# Mutating a minibinder against lipoprotein LprI

The target is the bacterial lipoprotein LprI.

Target sequence: MQEAYQTRLVQLAIADPATATPPVLTYRCPTQDGPLTAQFYNQFDPKTAVLNWKGDQVIVFVELSGSGARYGRQGIEYWEHQGEVRLDFHGATFVCRTS

Starting binder sequence: SRRRRELEERARREAEELIEKLEKEVKELEKKGASEEEIEQAVLLFMFILSMILEKAGLIHLMEKYVEKAKKGLSKKAAEMLMEHLEKYKKSAQ

The two are predicted to dock like this:
């Protein structure tokens, strides 16, 4: 499945006023002004997480995981477990926490 | 087109602002005696957000340019961290 195509479908779906807006989850990252937020569109297939930072967004798609919620795309992995969020950006990981 | 040029100019301005925020944040962390890990987290988040800004505007090919620009305003140690992560990015992004 072409990742760019799936991303565009999500962008269009999110812009549709008929699409239910999931809750916004907020994470504190250790060195940031302002939060990282995530919204989980479980109604989409594949299930999709939309990450946002100051209005810029990243769209990542559900992946198989043995524990916790894992989402990804090329170069970016996101997983949350027990209030800790780990983001891998091209092989380097940083950690944010739920508040 | 005029619209595309406006999106690109906004992204370039946002990237420049992000660089200034990184410089300020790293200086504050170093002043407080923050750990090397805390400084590394700031650097990683900078690269993550920079990639989002540039990709949105179709300017991801400028990633290295802006990372190199940010390097110049950092301490030697923070700059080394930044450049190590740039190399990982370049290897992964092929």
């Amino acid at each position: 499945m072409q990742e760019a195509y799936q991303t565009r479908l999500v962008q269009l779906a999110i812009a549709d006023p008929a699409t239910a807006t999931p809750p916004v989850l907020t994470y504190r990252c250790p060195t940031q002004d302002g939060p990282l937020t995530a919204q989980f569109y479980n109604q989409f297939d594949p299930k999709t997480a939309v990450l946002n930072w100051k209005g810029d967004q990243v769209i990542v798609f559900v992946e198989l995981s043995g524990s916790g919620a894992r989402y990804g795309r090329q170069g970016i992995e996101y997983w949350e477990h027990q209030g800790e969020v780990r983001l891998d950006f091209h092989g380097a990981t940083f950690v944010c926490r739920t508040s | 087109s005029r619209r595309r040029r406006e999106l690109e100019e906004r992204a370039r301005r946002e990237a420049e602002e992000l660089i200034e925020k990184l410089e300020k944040e790293v200086k504050e962390l170093e002043k407080k005696g923050a750990s090397e890990e805390e400084i590394e987290q700031a650097v990683l988040l900078f690269m993550f957000i920079l990639s989002m800004i540039l990709e949105k505007a179709g300017l991801i090919h400028l990633m290295e340019k802006y990372v190199e620009k940010a390097k110049k305003g950092l301490s030697k140690k923070a700059a080394e961290m930044l450049m190590e992560h740039l190399e990982k990015y370049k290897k992964s992004a092929q």

All structures and outcomes here come from computed predictions of the interface, not from measurements.

## Leucine 45 to glutamine, methionine 52 to aspartate

With leucine 45 changed to glutamine and methionine 52 to aspartate, predicted affinity decreases. Both sit on binder helix 2, where Leu45 meets the target's Cys29, Gln32 and Phe94, and Met52 its Trp53 and Asp56 through Val58. The variant has no reliable pose. Lost hydrophobic packing and repulsion from Asp56 are plausible causes, but cannot be separated.

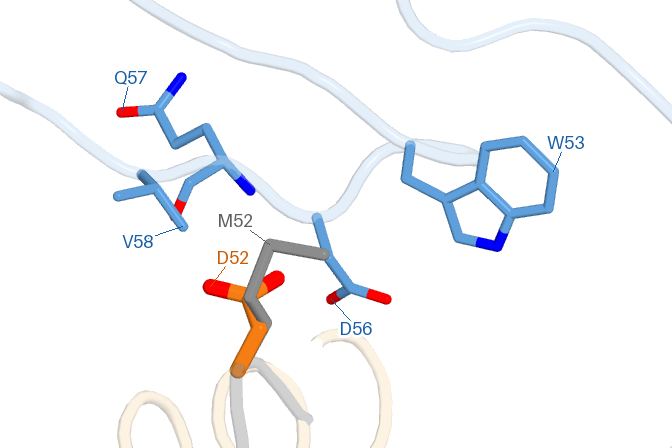
Methionine 52 to aspartate, overlaid on the earlier pose, with the old side chain gray, the new one orange, and target Trp53, Asp56, Gln57 and Val58 blue. In every panel, a dashed line is a polar contact in that particular model; some don't hold up in repeat predictions, and the text doesn't count them.

## Methionine 47 to tryptophan

Mutating methionine 47 to tryptophan sends computed binding down. Met47, also on helix 2, rests against the target's Phe89. A rigid indole may be too bulky there, though the model cannot place this variant with confidence.

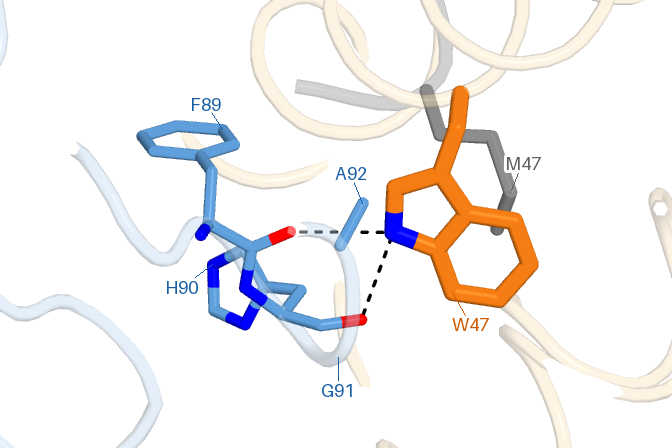
Methionine 47 to tryptophan, with target Phe89 through Ala92.

## Isoleucine 19 to valine, methionine 47 to leucine

The variant combining isoleucine 19 to valine with methionine 47 to leucine comes out behind in the prediction. Ile19, on binder helix 1, has no consistent target contact, and the new pose is uncertain. Branched leucine might fit target Phe89 less well than flexible methionine, or valine might loosen the binder's fold.

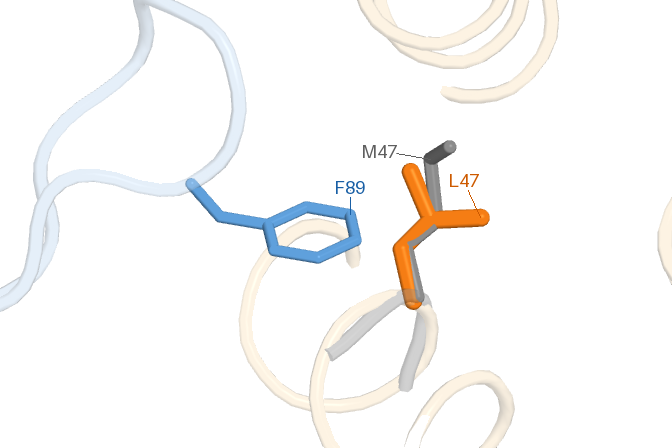
Methionine 47 to leucine, beside target Phe89.

## Glutamate 14 to arginine

Changing glutamate 14 to arginine leaves predicted affinity about the same. On helix 1, Glu14 lies near the target's similarly charged Asp56. Arginine forms a salt bridge with it and a hydrogen bond to the backbone of target Lys54. Perhaps the cost of shedding water offsets these gains; the mutation is not kept.

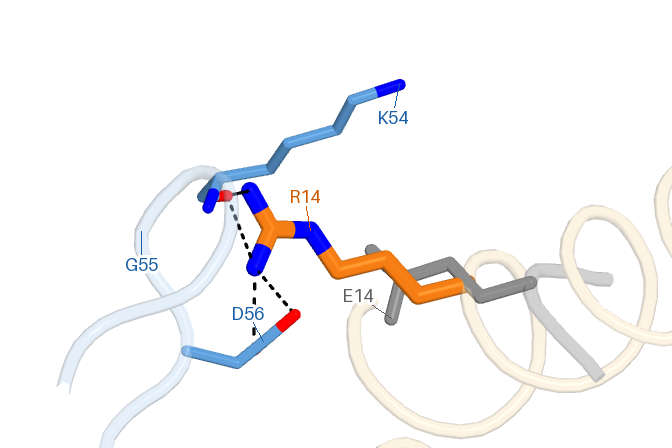
Glutamate 14 to arginine, with target Lys54, Gly55 and Asp56.

## Histidine 85 to aspartate

Computed binding goes down when histidine 85 is mutated to aspartate. His85, on binder helix 4, only grazes the target's Ala92, and the variant yields no dependable pose. The contacts do not explain the loss.

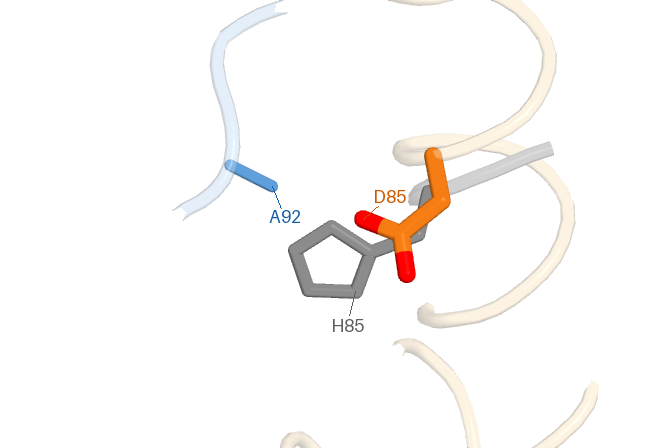
Histidine 85 to aspartate, near target Ala92.

## Methionine 47 to lysine

Predicted affinity decreases with methionine 47 to lysine. Lysine is similarly long and flexible, but would bring a charge to the nonpolar contact with target Phe89. Its placement is unresolved, but losses with three different replacements suggest that methionine's shape and hydrophobicity both matter.

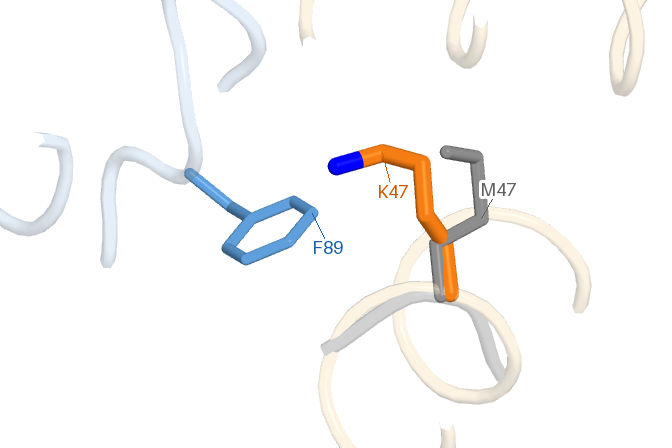
Methionine 47 to lysine, overlaid on the earlier pose beside target Phe89.

## Leucine 45 to isoleucine, methionine 63 to phenylalanine

Together, leucine 45 to isoleucine and methionine 63 to phenylalanine come out ahead in the prediction, and this variant replaces the start as the working design. Ile45 keeps the target's Phe94 and trades its Cys29 and Gln32 for Pro30, Thr31 and Trp53. On binder helix 3, Phe63 meets target Phe89 as methionine did, now pairing two aromatic rings. Either mutation or both could be responsible.

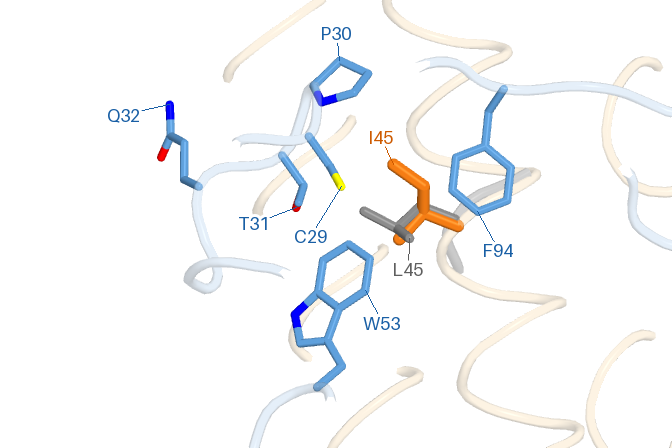
Leucine 45 to isoleucine, with target Cys29 through Gln32, Trp53 and Phe94.

## Glutamate 25 to lysine, isoleucine 45 to valine

Pairing glutamate 25 to lysine with isoleucine 45 to valine takes computed binding sharply down. Glu25, on binder helix 1, hydrogen bonds to target Thr31 and the Gln32 backbone. No trustworthy pose emerges, but lysine probably disrupts those bonds, while valine offers less surface to the target patch around Trp53 and Phe94.

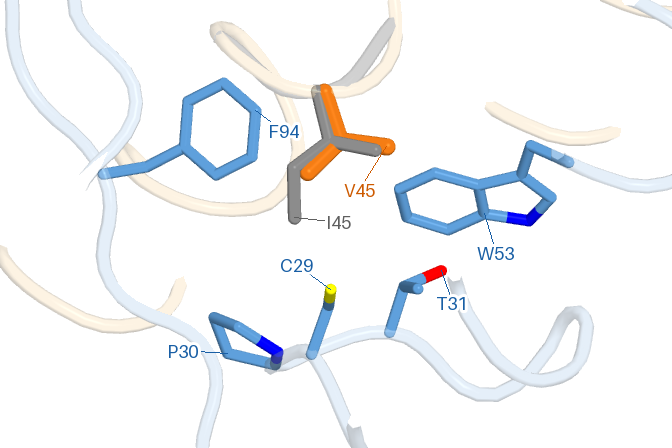
Isoleucine 45 to valine, overlaid on the earlier pose with target Pro30, Thr31, Trp53 and Phe94.

## Glutamate 25 to methionine

With glutamate 25 to methionine, predicted affinity decreases greatly. The mutation removes a negative charge near target Asp33, but also the carboxylate that bonds to its Thr31 and Gln32. Those bonds seem to outweigh any repulsion, although the new contacts are uncertain.

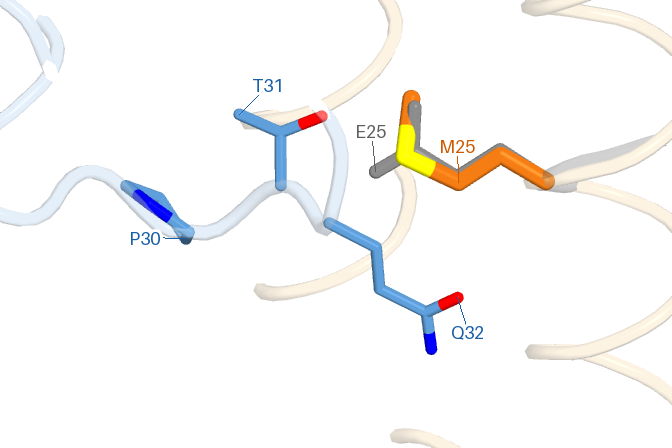
Glutamate 25 to methionine, overlaid on the earlier pose with target Pro30, Thr31 and Gln32.

## Glutamine 41 to aspartate

The glutamine 41 to aspartate variant falls far behind in the prediction. From helix 2, Gln41 lies against the target's Pro30 and Phe94 and hydrogen bonds to its Val95 backbone. The model cannot settle on a pose; aspartate is probably too short, and cannot donate a hydrogen bond as the amide can.

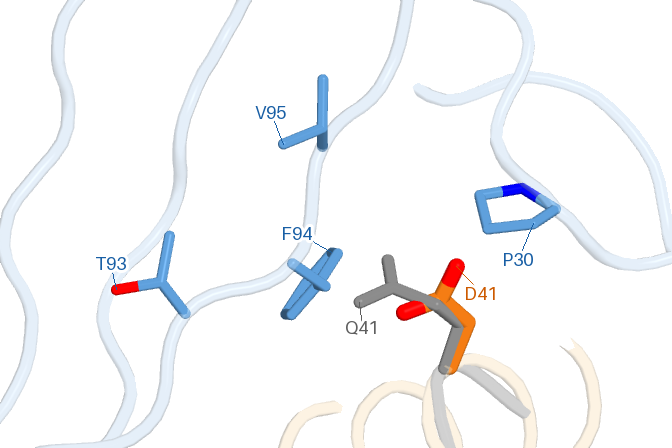
Glutamine 41 to aspartate, overlaid on the earlier pose with target Pro30, Phe94 and Val95.

## Isoleucine 49 to alanine

Trimming isoleucine 49 to alanine brings computed binding down steeply. Ile49, on helix 2, presses against the target's Trp53. The variant cannot be reliably positioned, but a lone methyl group would likely leave that ring poorly covered.

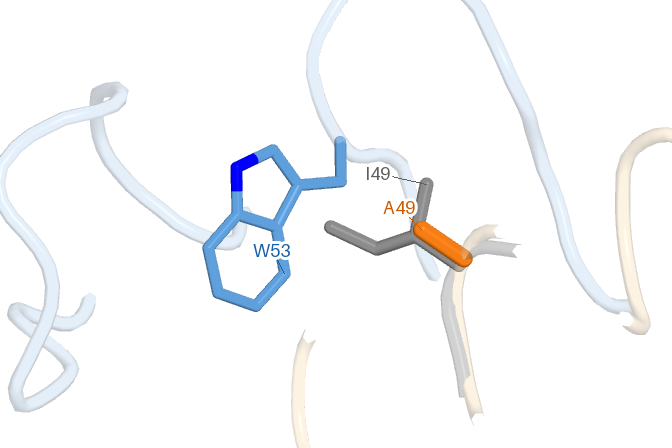
Isoleucine 49 to alanine, overlaid on the earlier pose beside target Trp53.

## Isoleucine 49 to phenylalanine, isoleucine 53 to asparagine

When isoleucine 49 goes to phenylalanine and isoleucine 53 to asparagine, predicted affinity decreases sharply. Phenylalanine might crowd target Trp53, while the binder's Ile53, a turn further along, only brushes target Asp56. With two mutations and no clear pose, the cause stays open.

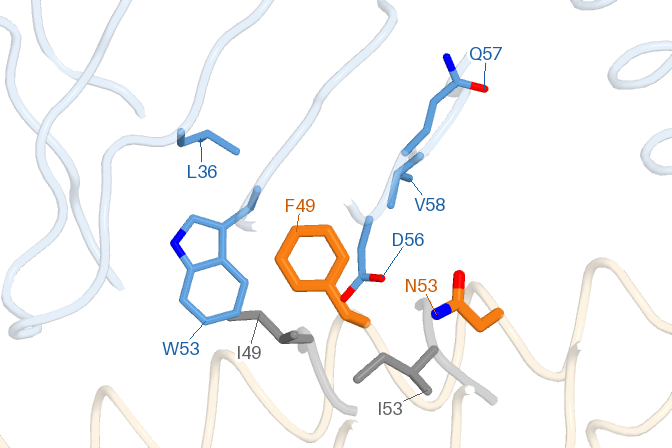
Isoleucine 49 to phenylalanine and isoleucine 53 to asparagine, with target Leu36, Trp53 and Asp56 through Val58.

## Glutamate 80 to arginine

Switching glutamate 80 to arginine leaves computed binding essentially level. Neither side chain makes a lasting target contact from this helix 4 position. Elsewhere, binder Met52 picks up target Asn52 without evident benefit, and the working design keeps Glu80.

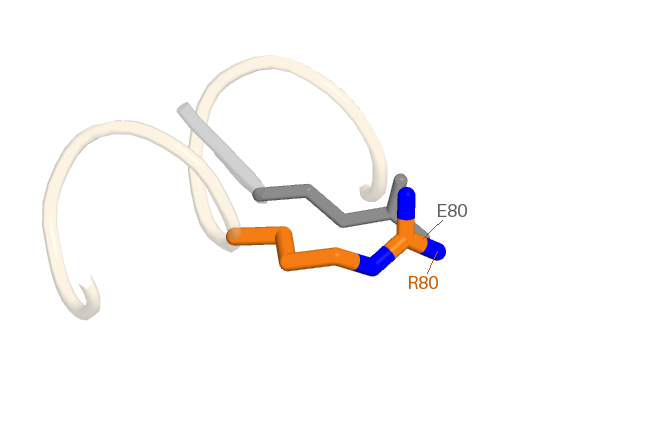
Glutamate 80 to arginine, with no target residue close enough to draw.

## Isoleucine 53 to asparagine

On its own, isoleucine 53 to asparagine comes out far behind in the prediction. The earlier double variant therefore says little about phenylalanine at binder position 49. The faint contact with target Asp56 does not explain such a loss, and the new pose is unreliable. Ile53 may instead support the binder's own helical packing.

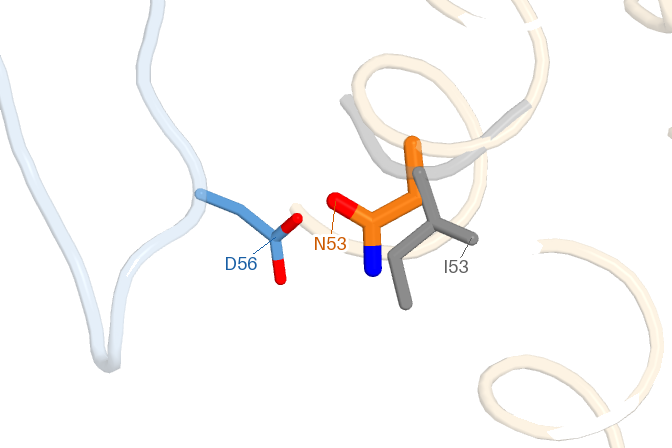
Isoleucine 53 to asparagine, overlaid on the earlier pose near target Asp56.

## Alanine 42 to valine

Mutating alanine 42 to valine increases predicted affinity, and Val42 joins the working design. At this helix 2 position, both residues only skim target Pro30. The new contacts lie elsewhere: binder Glu25 packs against target Gln32, and binder Lys56 hydrogen bonds to the target's Gly55 backbone. Valine may subtly shift how the binder sits.

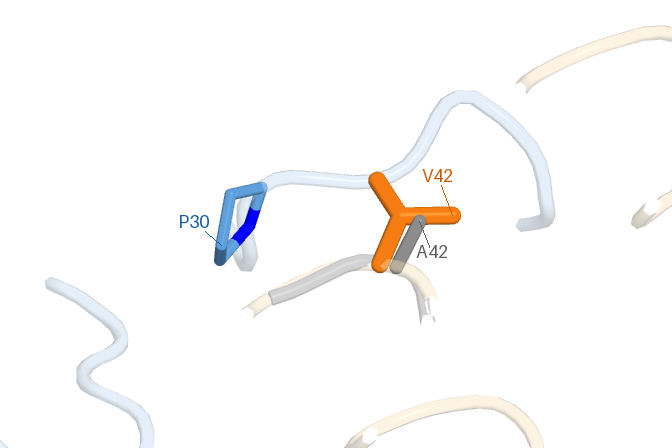
Alanine 42 to valine, beside target Pro30.

## Serine 51 to methionine, serine 92 to glutamate

With serine 51 to methionine and serine 92 to glutamate, computed binding goes down a long way. Ser51, on helix 2, touches target Phe89. Ser92, on helix 4, makes a backbone hydrogen bond with target Gln74, and both touches and hydrogen bonds to target His90. Either site may lack room for a long side chain, but there is no firm pose to check.

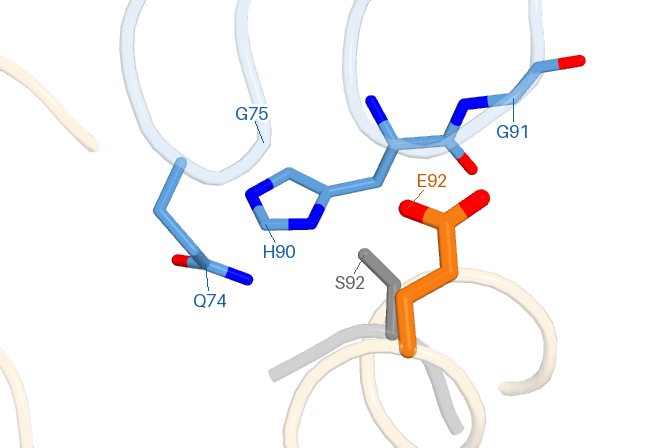
Serine 92 to glutamate, overlaid on the earlier pose with target Gln74 and His90.

## Isoleucine 45 to phenylalanine

Changing isoleucine 45 to phenylalanine increases predicted affinity greatly, and the mutation is carried forward. In the working design, Ile45 reaches the target's Pro30, Thr31 and Phe94. Phe45 keeps these and adds its Cys29 and Trp53, suggesting that the broad ring better fills the space between the loop and the two aromatics. Binder Gln41 also gains a hydrogen bond to the target's Thr93 backbone, and Val42 now sits against target Pro30.

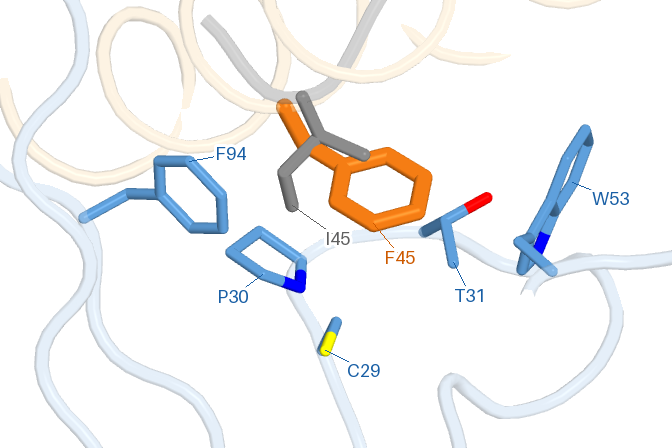
Isoleucine 45 to phenylalanine, with target Cys29, Pro30, Thr31, Trp53 and Phe94.

## Isoleucine 53 to leucine, serine 92 to valine

The variant carrying isoleucine 53 to leucine and serine 92 to valine ends far behind in the prediction. Valine lacks the hydroxyl that presumably bonds to target His90. Binder Ile53 scarcely reaches target Asp56, so leucine might act through internal packing. The pose is doubtful, and neither mutation can be singled out.

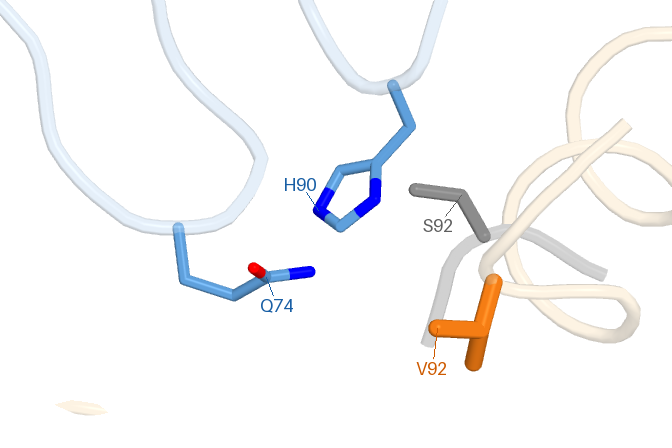
Serine 92 to valine, overlaid on the earlier pose with target Gln74 and His90.

## The final design and what LprI wants

The best design carries alanine 42 to valine, leucine 45 to phenylalanine and methionine 63 to phenylalanine. It comes out far ahead of the start in the prediction, with a confidently modelled interface.

Final sequence: SRRRRELEERARREAEELIEKLEKEVKELEKKGASEEEIEQVVLFFMFILSMILEKAGLIHLFEKYVEKAKKGLSKKAAEMLMEHLEKYKKSAQ

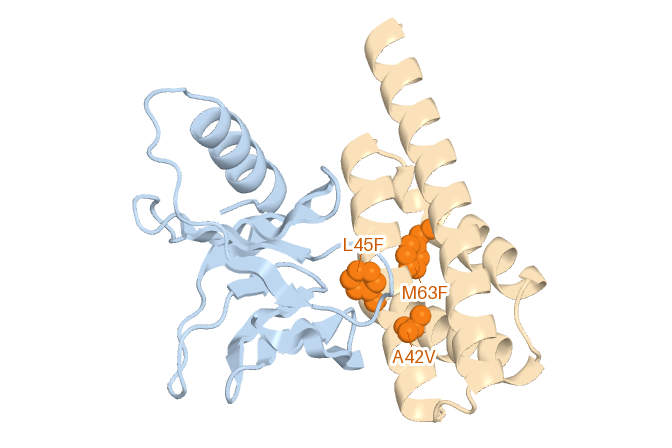
The final complex, with the target pale blue, the binder pale orange and the side chains that differ from the start as orange spheres.

The predictions favor a largely hydrophobic face on binder helix 2, laid across the target's Trp53, Phe89 and Phe94. Phenylalanine does best among the residues tried at position 45, supported by valine at 42, methionine at 47 and isoleucine at 49. Binder Leu44 and Phe48 also cover this surface but are never varied, and Met52 and Phe63 are tested only in paired mutations.

Around that face, the predictions favor keeping the binder's hydrogen bonds: Glu25 to the target's Thr31 loop, Gln41 to its strand backbone and, less certainly, Ser92 to its His90. Binder Glu55 and Lys56 add untested salt bridges to target Arg73 and Asp56.

The predictions argue against shrinking or charging the binder's hydrophobic contacts, and show no gain from reversing its charges at 14 or 80. They also favor keeping its Ile53 and His85, where mutation lowers computed binding even though both hardly meet the target.